# Mutational analysis of a nanobody at the 18–29 and 71–77 helices of a DUF3303 domain

## The target and its site

The target is a bacterial DUF3303 domain-containing protein, and the sequence below may be one domain of it.

Target sequence: MQTYIVHWQFPDQESHMQGAEAFAGFVEGGCEGDEFDGFKVLNRVVNPEGANGWAIVESSNHQNIWKWSSIWVDNFGVEIEVTPVLTDKEFLSVHKEIAAASN

The binder is a nanobody, a single antibody domain that reaches its target through three loops, CDR1, CDR2 and CDR3.

Starting binder sequence: QVQLVESGGGLVQAGGSLRLSCAASGSFRILLSMGWYRQAPGKQRDFLAVIYLRGRTNYADSVKGRFTISRDNAKNTAYLQMNSLKVEDTAVYYCAALVISGGISDYWGQGTQVTVSS

Both chains are numbered sequentially as shown, not by an antibody scheme. All structures and all binding outcomes in this text are computed, not measured.

The site is formed by two helical stretches of the target. The first runs from Q18 to G29 and mixes acidic E21 and E28 with small A22, A24 and G25 and aromatic F26. The second runs from I71 to F76, with G77 just beyond, and offers hydrophobic I71, W72 and F76 beside polar D74 and N75. In the starting design, binder R29 forms salt bridges with target E21 and E28, while binder I30 and I100 pack on the small residues. Binder L32, Y52, L53 and R54 lie over D74, N75 and F76, R56 pairs with D74, and L98 and I104 cover I71.

## CDR1 and CDR3 over the first helix

The first variant combines R to T at position 29, S to M at position 33 and I to F at position 100. It is predicted to be a much weaker binder than the running best, which remains the starting design. Binder R29 bridges target E21 and E28 and packs on A24 and G25; S33 only grazes N75; I100 packs on A22 and G25. The model places none of the new side chains reliably. Threonine carries no charge to pair with the two glutamates, which probably contributes, but the three mutations cannot be separated.

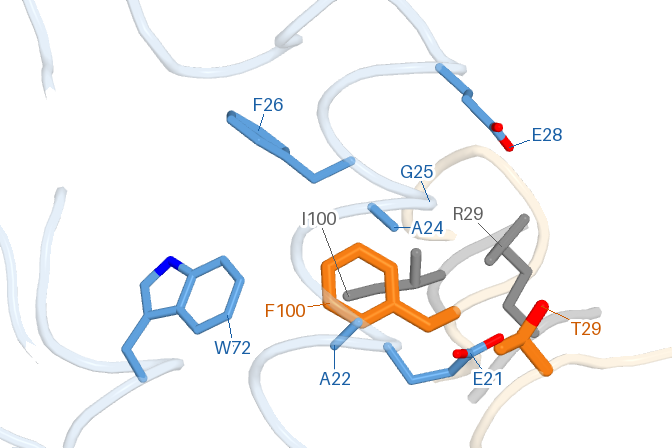
The mutations I100F and R29T near target residues E21, A22, G25 and E28, with the old side chains gray, the new ones orange and the target blue. Here and below, any dashes link polar atoms that lie close in one sampled model; some don't hold up in repeat predictions, and the text doesn't count them.

The binder is next changed by I to F at position 30, L to A at position 32 and I to V at position 100. What is expected for binding is impairment, and the starting design is kept. I30 rests on target A22, L32 on N75 and F76, and I100 on A22 and G25. The variant's own pose is uncertain. Alanine and valine are smaller than the residues they replace, so lost hydrophobic contact is a plausible cause, though the share of each mutation is unknown.

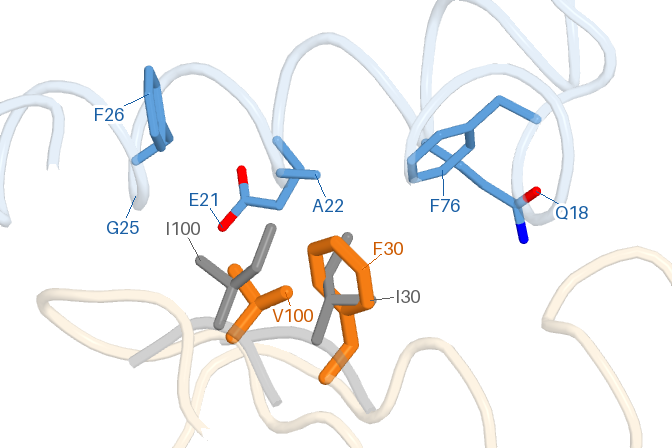
The mutations I30F and I100V, laid onto the earlier design's pose, near target residues Q18, A22, G25 and F76.

After the single mutation R to G at position 29, the binder is predicted to hold on to the target much more loosely than the running best does, so R29 stays. Glycine has no side chain, and with it go both the charge that faces E21 and E28 and the bulk that covers A24 and G25. No dependable pose shows what replaces them. Because nothing else changes, the predicted loss belongs to this position, and the missing positive charge is its likeliest source.

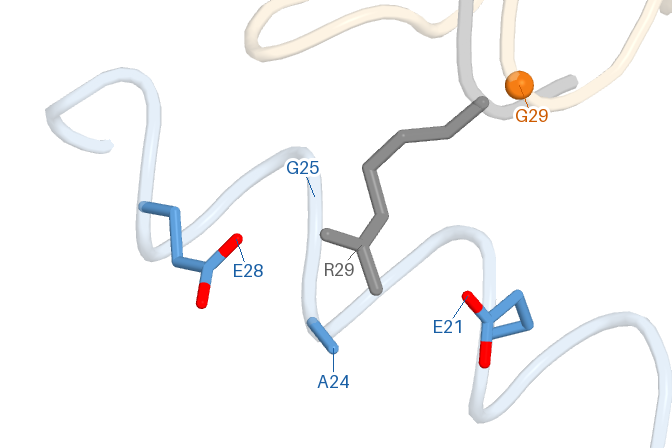
The mutation R29G near target residues E21, A24, G25 and E28.

## The three loops along both helices

The next variant carries L to R at position 53, in CDR2. In simulations of the complex with the target, it binds about as favourably as the running best, and it is not carried forward. L53 packs on target N75 and F76 and uses its backbone to hydrogen-bond N75. R53 keeps all of this and adds a hydrogen bond to Q18, a polar partner that suits its side chain. Elsewhere, I30 gains packing on Q18 and F76, while R29 loses its packing on A24. The contacts do not show why these gains bring no predicted benefit.

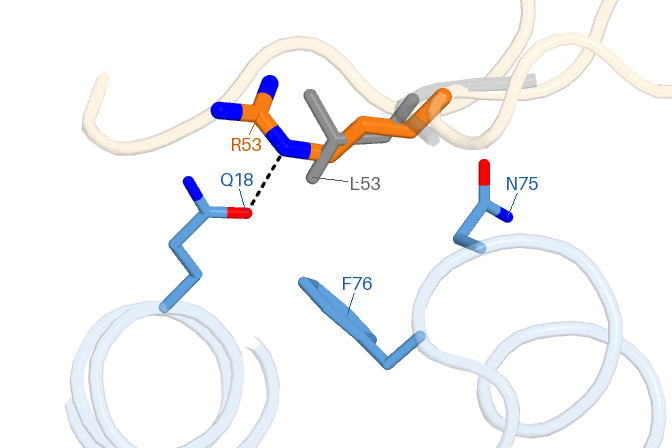
The mutation L53R near target residues Q18, N75 and F76.

Under the variant with R to N at position 29, I to L at position 100 and G to A at position 102, interaction with the target is predicted to be strongly disfavoured, and the starting design stands. The mutations touch the salt bridges to E21 and E28, the packing on A22 and G25, and a glycine that lies close to G29 and E32 with little contact. The model settles on no trustworthy pose. Asparagine is polar but uncharged, so it probably cannot replace arginine opposite two glutamates; what the other two mutations add is unresolved.

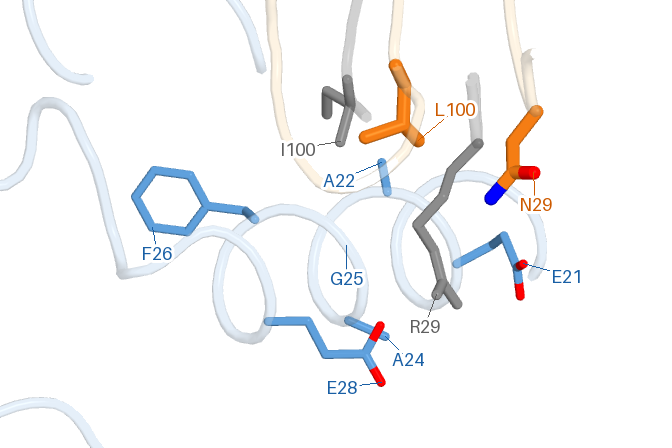
The mutations I100L and R29N near target residues E21, A22, G25 and E28.

The variant with I to F at position 30, S to T at position 101 and I to F at position 104 is predicted to be no different from the running best in binding, and none of its mutations is retained. F30 extends the contact of I30 from A22 to E21. F104 keeps the packing of I104 on F26 and I71 and adds W72. T101 loses the slight contact S101 has with G25. The larger aromatic side chains evidently fit in the model, but the contacts do not explain why extra packing leaves the prediction level.

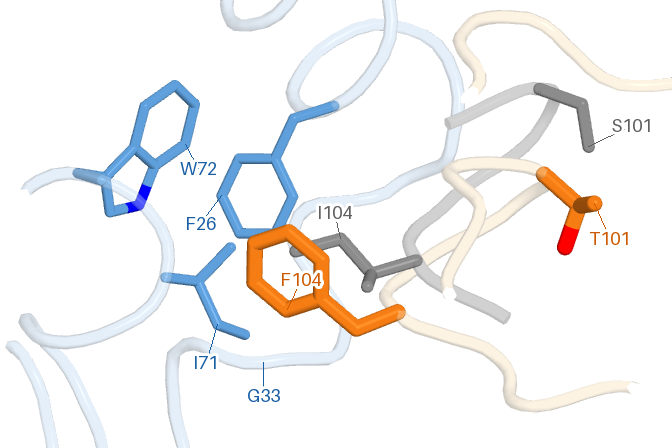
The mutations I104F and S101T near target residues F26, G33, I71 and W72.

The binder is now changed by L to V at position 32, G to V at position 102 and G to L at position 103. What is expected for binding is severe impairment, and the running best is unchanged. L32 packs on N75 and F76, while the two glycines sit lightly against the target near G25, G29 and E32. No confident placement exists for the new residues. Side chains added where the loop comes close to the target may clash or stiffen it, but the shortened residue at position 32 could matter as well.

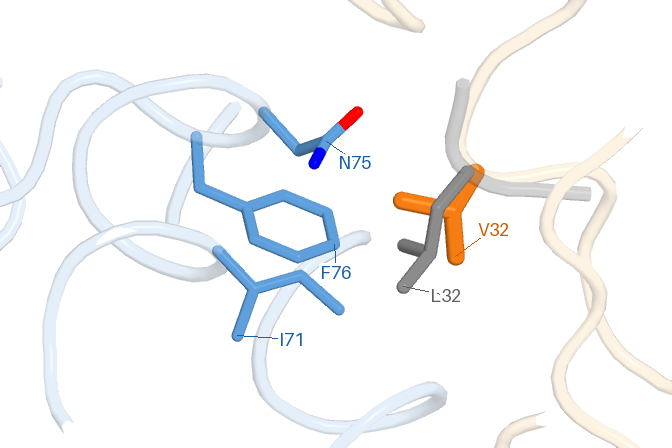
The mutation L32V near target residues I71, N75 and F76.

After L to I at position 98, the binder is predicted to hold on to the target about as tightly as the running best does, and L98 is kept. L98 packs on I71 of the target, whereas I98 makes only marginal contact with it. L32 picks up packing on I71 instead, which may compensate, since one hydrophobic side chain takes over from another.

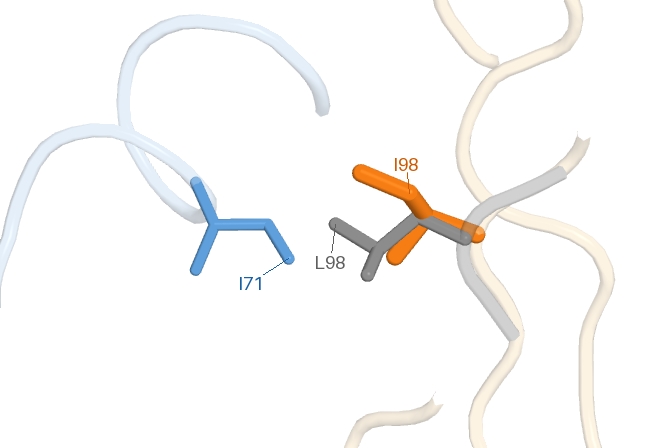
The mutation L98I near target residue I71.

The next variant joins L to I at position 32, L to P at position 98 and G to A at position 103. In simulations of the complex with the target, it binds far less favourably than the running best, and it is set aside. L32 covers N75 and F76, L98 covers I71, and G103 skims G25 and G29. The variant's pose is not reliable enough to read. Proline restricts the backbone, so a disturbed CDR3 is a reasonable suspicion, but no variant tests it alone.

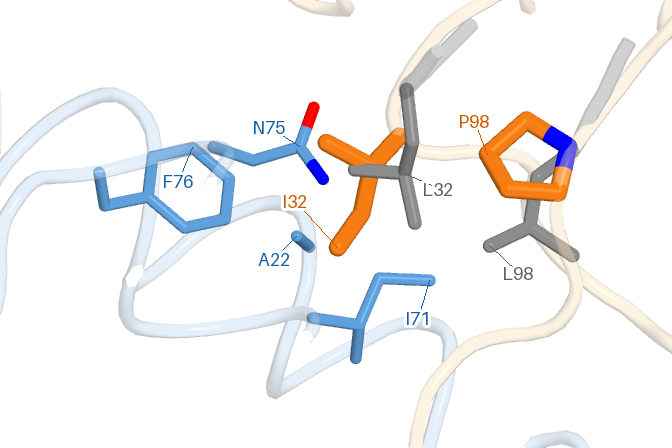
The mutations L32I and L98P near target residues A22, I71, N75 and F76.

Under the variant with Y to V at position 52, L to M at position 53 and I to K at position 100, interaction with the target is predicted to be strongly disfavoured, so the starting design persists. Y52 packs on D74 and N75, L53 on N75 and F76, and I100 on A22 and G25. The new contacts cannot be resolved. A charged lysine is probably a poor replacement for isoleucine against A22 and G25, although the two CDR2 mutations may share the blame.

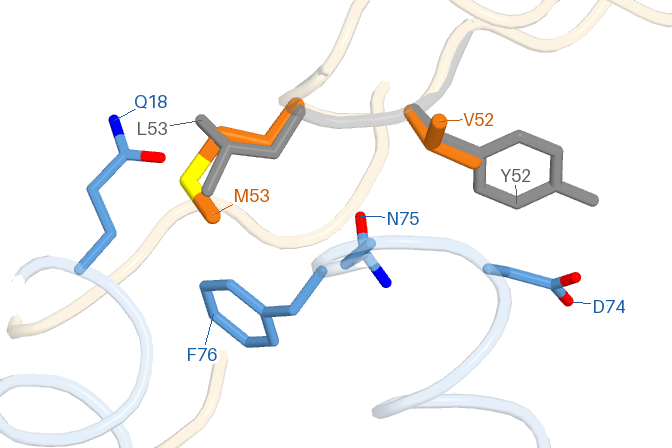
The mutations L53M and Y52V, laid onto the earlier design's pose, near target residues Q18, D74, N75 and F76.

The variant with I to T at position 30, Y to E at position 52 and S to D at position 101 is predicted to be a much weaker binder than the running best, which stays in place. I30 packs on A22, Y52 on D74 and N75, and S101 barely meets G25. The model offers no secure pose. Glutamate at position 52 brings a negative charge towards negative D74, and repulsion there is a likely contributor, not a proven one.

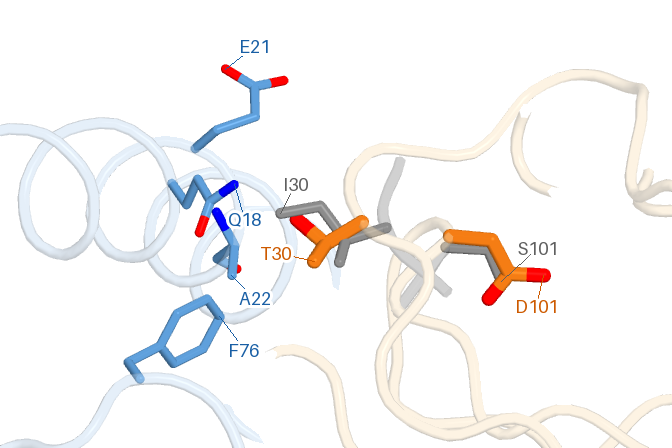
The mutations I30T and S101D near target residues Q18, E21, A22 and F76.

## The CDR3 tip and the CDR2 contacts

The binder is changed by a single mutation, G to R at position 102. What is predicted for binding is a large enhancement, and this variant becomes the running best. G102 has only slight contact with target G29 and E32. R102 hydrogen-bonds the backbone of E28 and packs on that residue, where its positive charge suits the glutamate. Nearby, G103 gains a backbone-to-backbone hydrogen bond with G25, and I30 gains packing on Q18. With no other mutation present, the predicted gain can be assigned to R102.

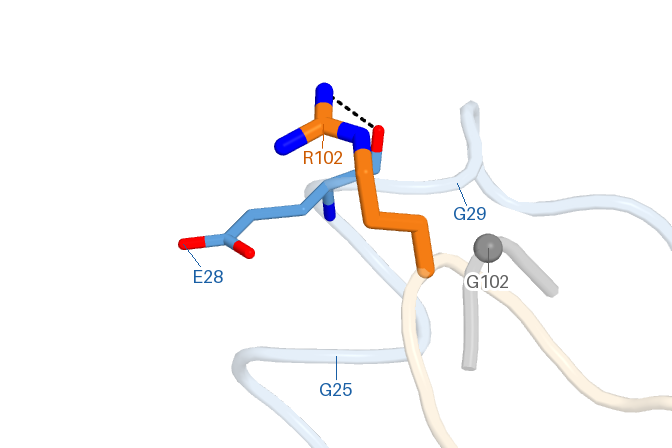
The mutation G102R near target residues G25, E28 and G29.

After I to F at position 30, L to R at position 53 and R to L at position 54, the binder is predicted to hold on to the target more tightly than the running best does, and all three mutations are carried forward. F30 keeps the contacts of I30 with Q18, E21 and A22 and adds F76. R53 retains the packing and backbone bond of L53 and gains side-chain hydrogen bonds to Q18 and to the backbone of N75. L54 keeps the packing of R54 on N75 and F76, adds D74, and forms a backbone-to-backbone hydrogen bond with D74. Y52 loses its packing on N75. The added hydrophobic and polar contacts plausibly help together; their separate shares are unknown.

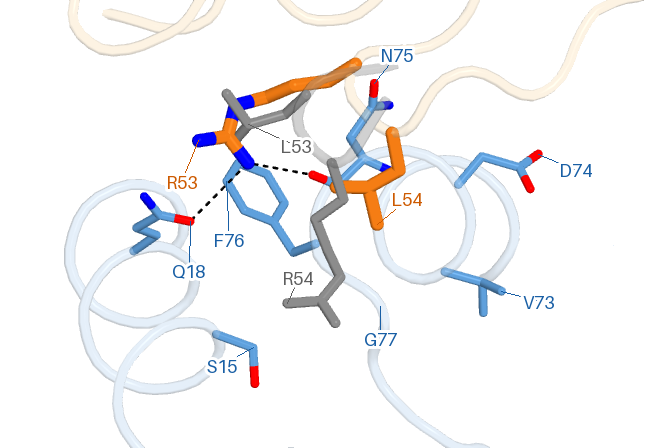
The mutations R54L and L53R near target residues Q18, D74, N75 and F76.

The next variant changes only Y to F at position 52. In simulations of the complex with the target, it binds about as favourably as the running best, so Y52 is retained. Both side chains pack on D74. The tyrosine hydroxyl makes no recorded hydrogen bond to the target, which fits its removal having little predicted effect.

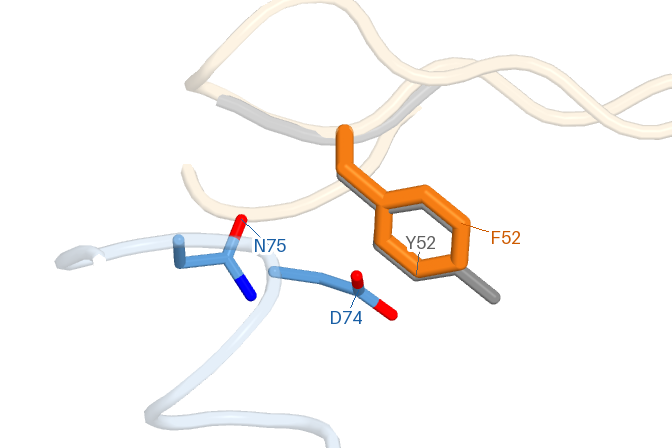
The mutation Y52F near target residues D74 and N75.

Under the variant with Y to S at position 52, L to R at position 54 and R to K at position 102, interaction with the target is predicted to be strongly disfavoured, and the running best holds. S52 still packs on D74 and gains a hydrogen bond to its backbone. R54 loses the backbone bond to D74 that L54 has, though it reaches G77. K102 no longer packs on E28 and only brushes G25 and G29. Lysine keeps the positive charge, so charge alone does not seem to be enough at position 102; still, the three mutations cannot be untangled.

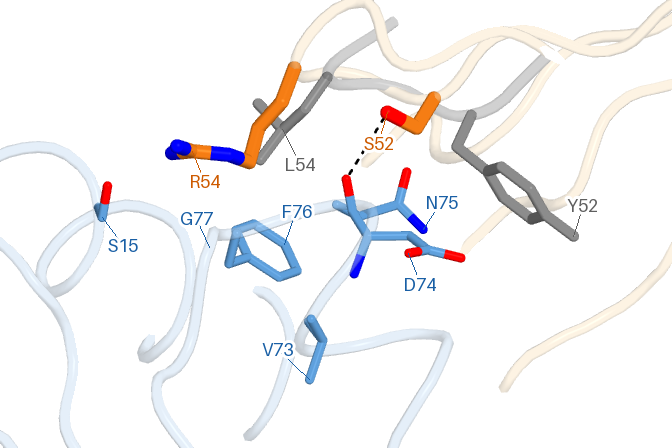
The mutations L54R and Y52S near target residues D74, N75, F76 and G77.

The variant with Y to F at position 52, I to M at position 100 and S to D at position 101 is predicted to be a stronger binder than the running best, and its three mutations are adopted. F52 packs on D74 just as Y52 does. M100 keeps the contacts of I100 with A22, G25 and F26 and extends to W72, while D101, like S101, hardly touches G25. L98 loses its packing on I71. The longer nonpolar side chain of methionine may account for part of the gain, but the contribution of D101 is not explained by its contacts.

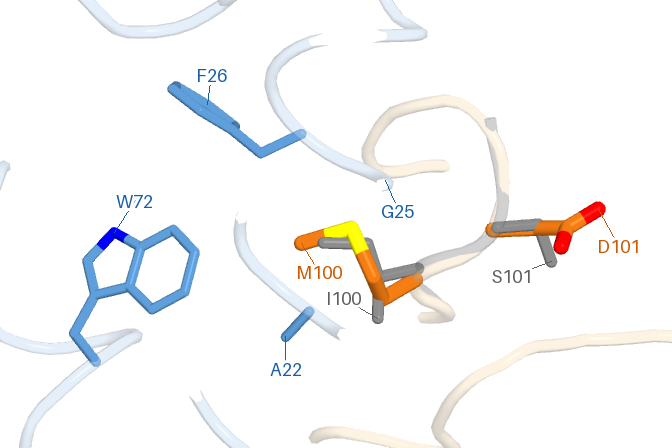
The mutations I100M and S101D near target residues A22, G25, F26 and W72.

The binder is then changed by S to L at position 105. What is expected for binding is no net effect, and S105 stays. Neither residue has a steady contact with the target, which is consistent with the flat prediction.

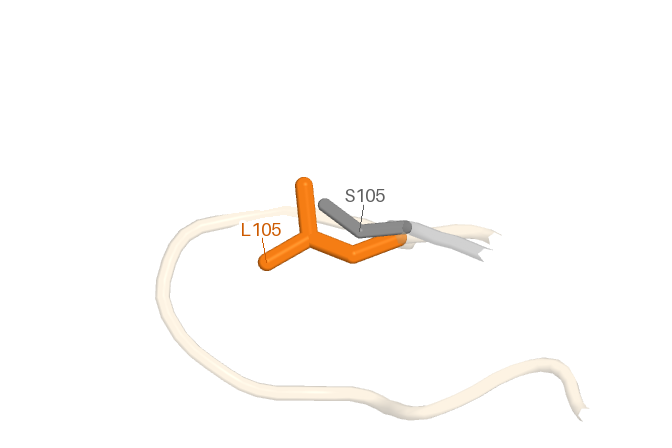
The mutation S105L, with no target residue close enough to be drawn.

## The assembled interface

The overall best is the variant with F52, M100 and D101, built on the earlier F30, R53, L54 and R102. It is predicted to bind far better than the starting design, and its modelled interface is confident.

Final binder sequence: QVQLVESGGGLVQAGGSLRLSCAASGSFRFLLSMGWYRQAPGKQRDFLAVIFRLGRTNYADSVKGRFTISRDNAKNTAYLQMNSLKVEDTAVYYCAALVMDRGISDYWGQGTQVTVSS

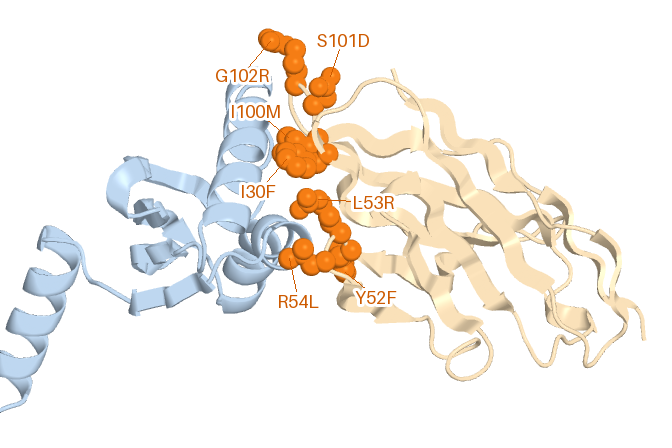
The whole final complex, with the target pale blue, the binder pale orange and the side chains that differ from the start as orange spheres.

## What this target wants from a binder

The predictions favour positive charge opposite the acidic first helix. Arginine at position 29 faces E21 and E28, and its loss to glycine alone is costly; threonine and asparagine also fare badly, though in company. Arginine at position 102 is the clearest single gain, and it pairs with E28 in the final model. Alanine, valine and lysine there appear only in losing combinations.

Between these arginines, the small surface around A22 and G25 suits nonpolar side chains. Methionine at position 100 belongs to a favoured combination, whereas phenylalanine, valine, leucine and lysine appear only in disfavoured ones. Phenylalanine at position 30 is acceptable in some settings, but its own effect is never isolated.

Over the second helix, the predictions favour a flat aromatic residue at position 52 against D74, arginine at 53 reaching Q18 and N75, and leucine at 54 against F76. Only the tyrosine-to-phenylalanine exchange at 52 and the first test of R53 stand alone, and both are neutral. Leucine at position 32 is best left in place, since alanine, valine and isoleucine all occur in weaker variants.

What to avoid, with the doubt that combined mutations impose, is removing R29, placing negative charge at position 52, and replacing G103, whose backbone bonds G25 in the final model. Position 105, away from the target, offers little to gain from leucine.